Mutating a minibinder against gamma-glutamylcyclotransferase

The target is gamma-glutamylcyclotransferase from Bradyrhizobium.

Target sequence: MRWTRFDQGCDRGRANSVDWFFFENGNGYSFSMAERVTVFFYGLFMDPEGLEAKGLRPANVRQAYIERFALRLGDRATLLADPDGRVYGTTATLTHGELDRLFSGPSVAAYRPEPVLVQFANGTAELALCFNLPTISQAKTTNPSYAADLRAVARKMGLPESYVASIGKQGVRAMAPSRDAGSAS

Starting binder sequence: DLDEILEIVKGLDDKSPEEKLDIFRDLFNEYYITNKITKEERQKAEKLSTALAFDIKEQMKEQ

All structures and binding effects described here are computer predictions, not measurements.

Problem: What does F24L, in the binder's second helix, do to the interface?

Solution: The modelled interface deteriorates. F24 rests against target P115, which leucine only grazes. Binder F28 picks up that proline and binder Y32 gains a backbone hydrogen bond to the target, but binder E18, L21 and R25 each lose a contact. The broad aromatic ring probably covers proline better than a smaller, branched side chain. The parent sequence is kept.

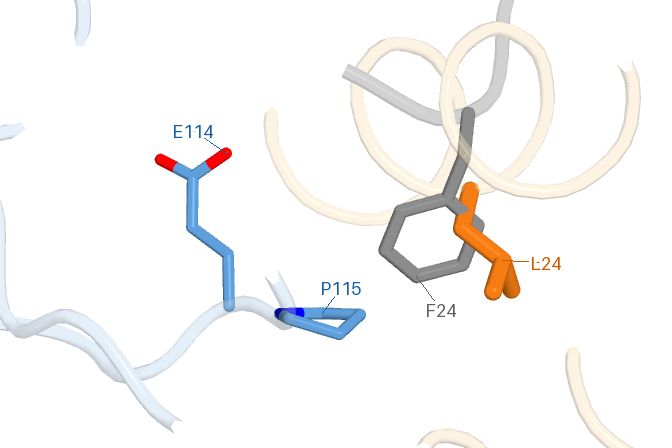
F24L beside target E114 and P115, with the old side chain gray, the new one orange and target residues blue. Here and below, any dashes link polar atoms that lie close in one sampled model; only those that persist from model to model count as bonds in the text.

Problem: How does the charge reversal R42E, in the third helix, fare?

Solution: It makes the modelled interface deteriorate and is dropped. R42 forms a salt bridge with target D100, packs on F103 and hydrogen-bonds to S104 and the backbone of F103 and A109. Glutamate trades all this for packing and a salt bridge with target R112, and the binder shifts. An acid is probably a poor partner for D100 and the backbone carbonyls here.

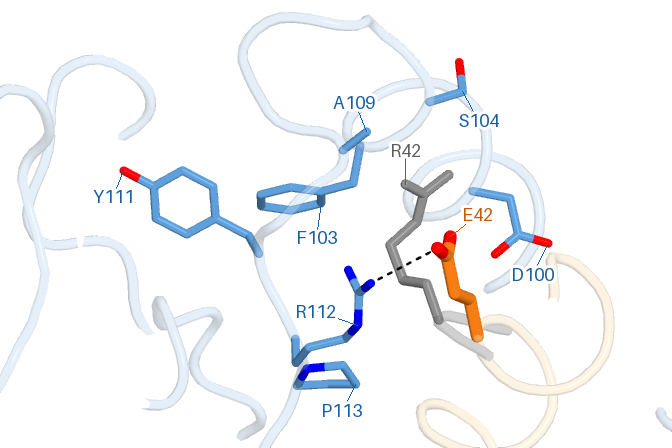
R42E with target D100, F103, S104, A109 and R112.

Problem: What happens when the third helix carries S49R?

Solution: The modelled interface deteriorates sharply, so serine stays. S49 hydrogen-bonds to the backbone of target P113 and sits against E114 and P115. With arginine, the binder cannot be placed reliably, leaving no new contacts to interpret. A long side chain probably has no room this close to the target strand.

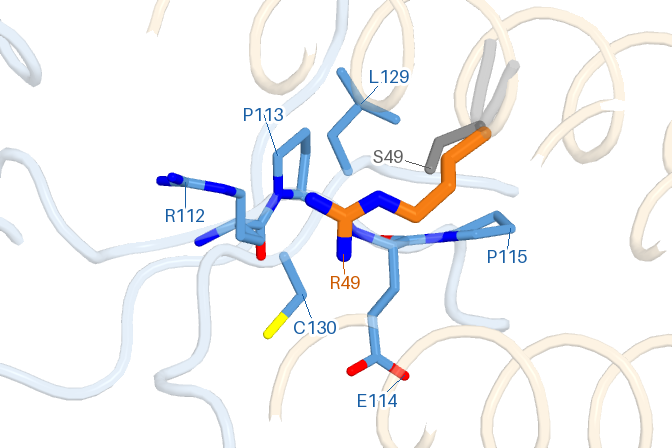
S49R laid onto the earlier design's pose, with target P113, E114 and P115.

Problem: What is the effect of A51E, further along that helix?

Solution: The modelled interface improves. Like alanine, glutamate packs on Y29 in a target loop. Binder F54 now reaches Y29 too, while binder L21 and I33 lose target L117 and I136, respectively. No new salt bridge appears, and these small changes do not clearly explain the gain. A51E becomes part of the parent sequence.

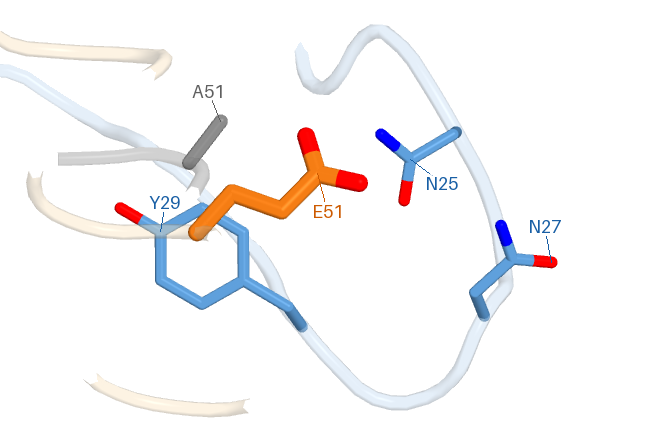
A51E with target N25, N27 and Y29.

Problem: How does the A51E parent respond to E46T, in the middle of the third helix?

Solution: There is a large deterioration in the modelled interface, and E46 is retained. Glutamate hydrogen-bonds to target H96 and packs on H96, L99, P113 and L129. The shorter threonine loses the bond and only skims this patch. The binder also shifts, losing contacts that include the backbone hydrogen bond from its T38 to target R112. The cost may lie in this wider rearrangement as much as in the shorter reach.

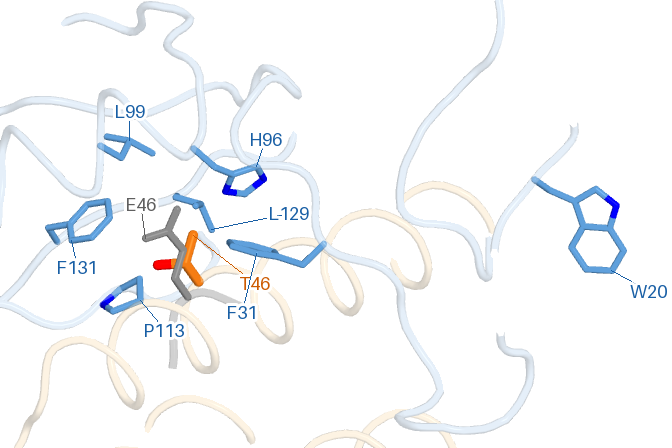
E46T with target H96, L99, P113, L129 and F131.

Problem: What does an acidic side chain do at position 49, in S49E?

Solution: The modelled interface deteriorates greatly, and the variant is set aside. Serine's fit against target P113, E114 and P115 gives way to a complex with no dependable arrangement. Since opposite charges fare alike, the likely cause is excess size, loss of serine's hydrogen bond, or both.

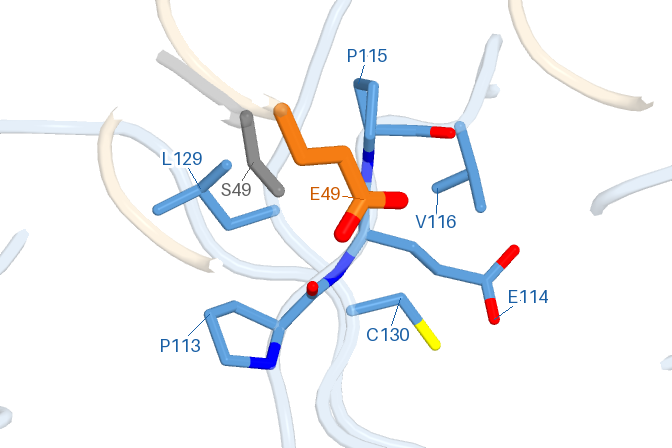
S49E laid onto the earlier design's pose, with target P113, E114 and P115.

Problem: How does lysine compare with arginine in R42K?

Solution: The modelled interface is essentially unchanged. In this parent, R42 pairs with target D100 and packs on F103 and R112. Lysine gives up the salt bridge but hydrogen-bonds to the backbone of target F103, A109 and Y111 as the binder shifts. Both sit near the like charge of R112. Taken with R42E, this suggests that a positive hydrogen-bond donor matters more than the particular D100 pairing. R42 remains.

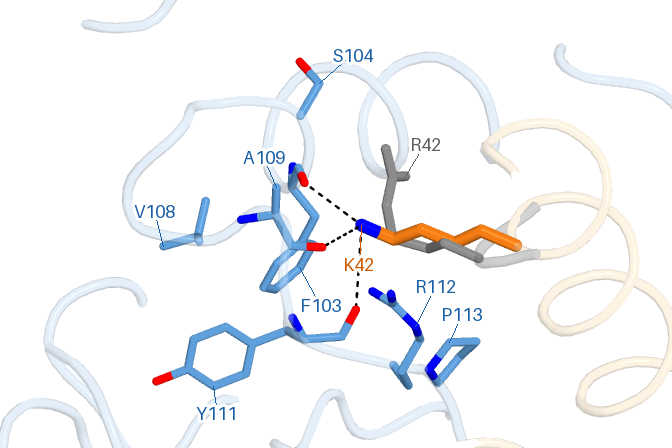
R42K with target F103, A109, Y111 and R112.

Problem: What follows from L48V, in the third helix?

Solution: The modelled interface improves greatly, and the parent sequence now carries A51E+L48V. Neither leucine nor valine makes lasting contact with the target. Elsewhere, binder F28 gains packing on target P113 and E114, while binder R25 stops packing on E114. The effect seems indirect: the smaller side chain may let the binder's helices settle differently against the target strand.

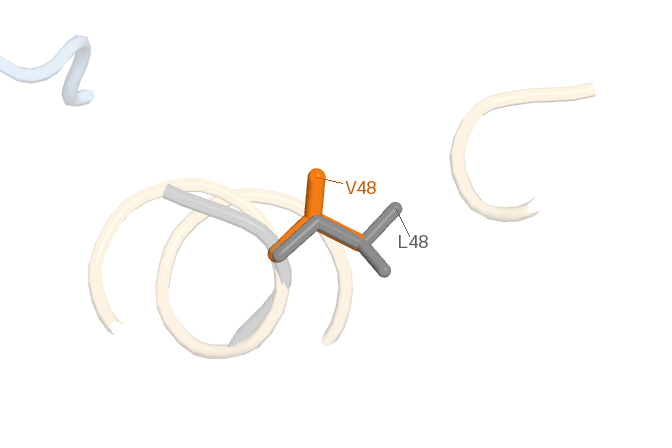
L48V, with no target residue close enough to be drawn.

Problem: What does K57Y, late in the third helix, change?

Solution: The modelled interface holds level. Lysine only brushes target L127, and tyrosine brushes both L127 and target F22. The ring apparently buries too little surface to matter, and the mutation is not carried forward.

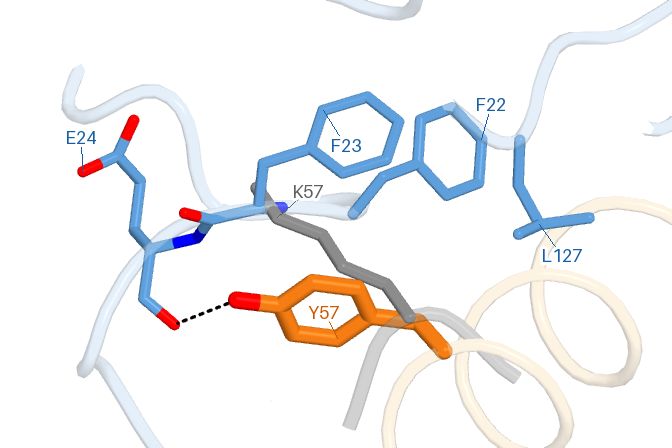
K57Y with target F22 and L127.

Problem: How does L52H, one turn beyond S49, perform?

Solution: The modelled interface deteriorates markedly, so leucine is kept. Both residues pack on target P115, but with histidine, binder F28 loses target E114 and binder R25 regains it. A polar, rigid ring probably suits this nonpolar contact less well than leucine and may disturb the neighbouring packing.

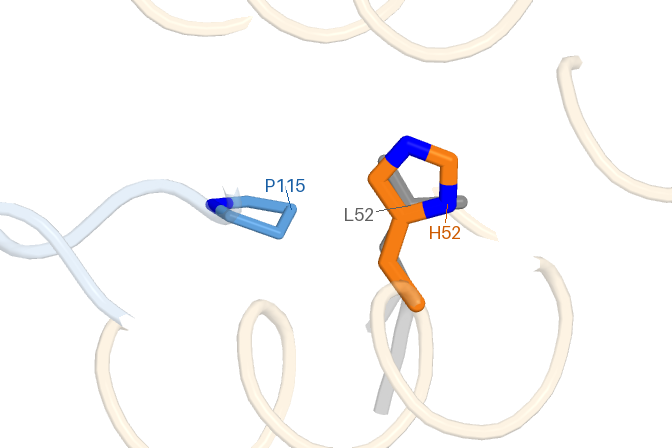
L52H with target P115.

Problem: What does E46T do in the A51E+L48V parent?

Solution: This time the modelled interface stays about the same. Threonine again gives up the hydrogen bond to target H96 and firm packing on H96, L99 and P113, leaving only light contacts. However, the binder holds its position. V48 is the only difference between the two parents, so it may steady the complex enough to make glutamate dispensable. With nothing gained, E46 stays.

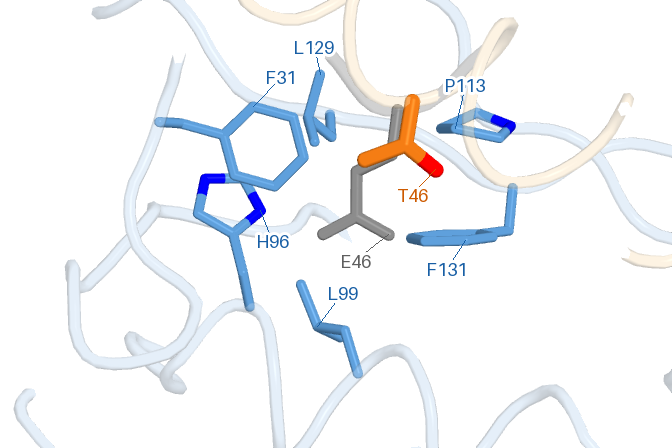
E46T with target F31, H96, L99 and P113.

Problem: What comes of removing the third helix's aromatic ring in F54L?

Solution: Little changes in the modelled interface. F54 packs on target Y29, whereas leucine has no persistent target contact, and binder R25 returns to target E114. The Y29 contact therefore seems to contribute little in this parent, which is kept as it is.

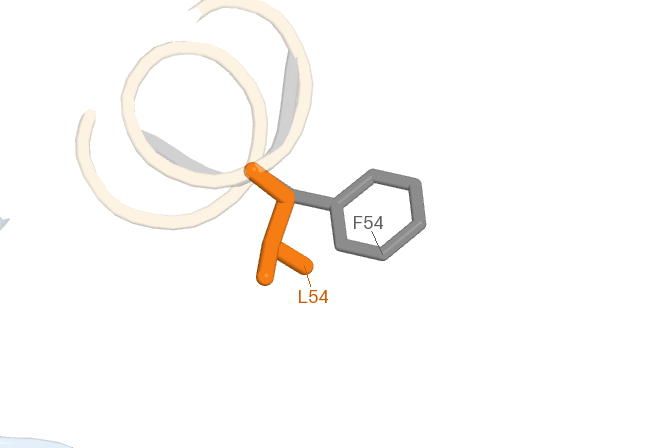
F54L with the old binder laid onto the new pose and no target residue close enough to be drawn.

Problem: How does I56L, near the end of the third helix, compare with the parent sequence?

Solution: The modelled interface neither improves nor deteriorates appreciably. Both isomers pack on target L127; binder R25 gains target E114 and binder E18 loses target R68. This spot appears to accept either branching pattern in a nonpolar side chain. I56 is retained.

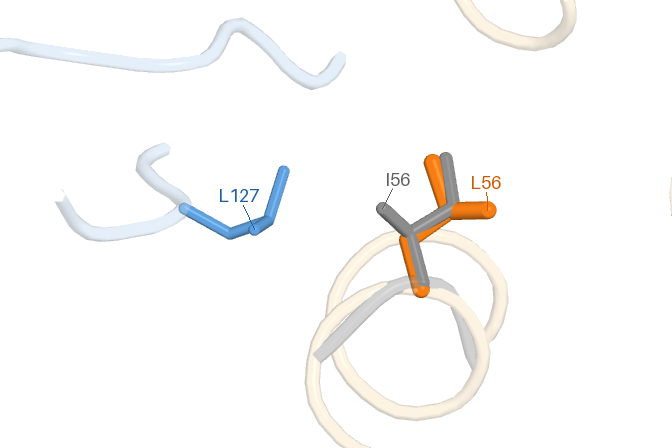
I56L beside target L127, with the old binder laid onto the new pose.

Problem: What happens when E18I removes a charge early in the second helix?

Solution: The modelled interface is much as before, and the mutation is not adopted. Although the binder shifts, isoleucine packs on target R68 and L117 just as glutamate does. The position probably contributes through its carbon atoms more than its charge.

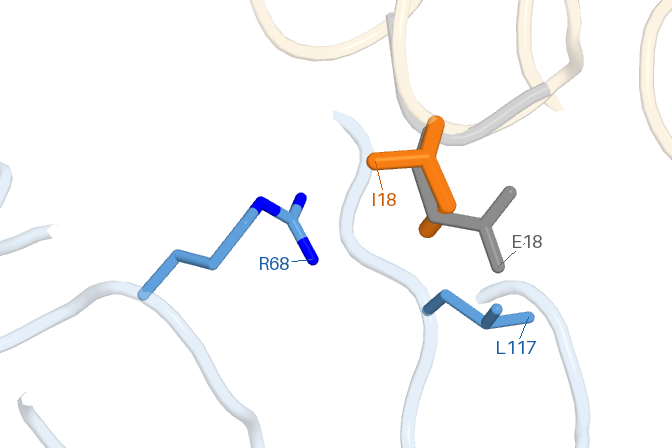
E18I with target R68 and L117.

Problem: What does the charge reversal D22R, one turn along, produce?

Solution: It leaves the modelled interface roughly level. Aspartate forms a salt bridge with target R68, while arginine finds no steady partner. Binder E18 also loses R68, though binder R25 and E46 gain packing on target E114 and F31, respectively. The bridge may be worth little because water competes for such charges, or the new contacts may offset its loss. D22 stays.

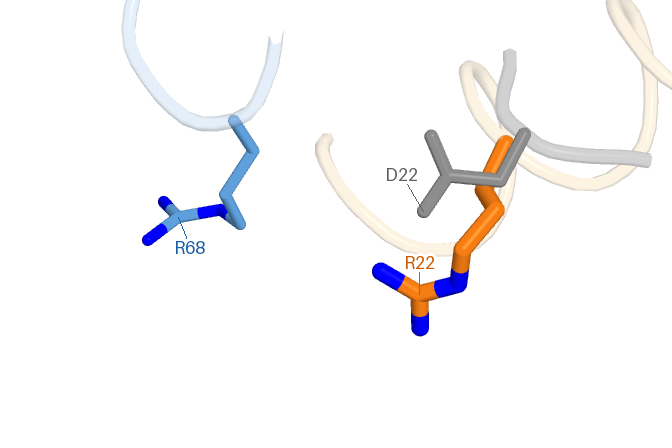
D22R with target R68.

The best design overall is A51E+L48V, whose modelled interface is confidently predicted and greatly improved over the start.

Final binder sequence: DLDEILEIVKGLDDKSPEEKLDIFRDLFNEYYITNKITKEERQKAEKVSTELAFDIKEQMKEQ

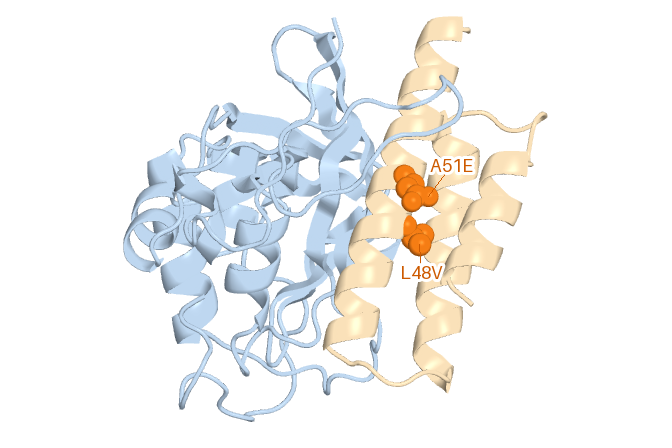
The whole final complex, with the target pale blue, the binder pale orange and the side chains that differ from the start as orange spheres.

The predictions favor a binder whose second and third helices cover the target strand from R112 to L117. They prefer aromatic F24 and nonpolar L52 against target P115, and a small serine at binder position 49 that hydrogen-bonds to the backbone of target P113. Binder position 42 does best with a positive donor, arginine or lysine, near target D100 and F103. Binder L21, F28 and Y32 also pack along the strand, though they are not tested by mutation.

Valine at binder position 48 and glutamate at 51 are favored, although neither holds a steady target contact in the final model. Glutamate at 46, facing target H96, is the safer choice, since threonine is tolerated only alongside V48. Binder positions 18, 22, 54, 56 and 57 each accept the one substitution tried. The changes to avoid, by these predictions, are long charged side chains at 49, histidine at 52, an acid at 42 and leucine in place of the ring at 24.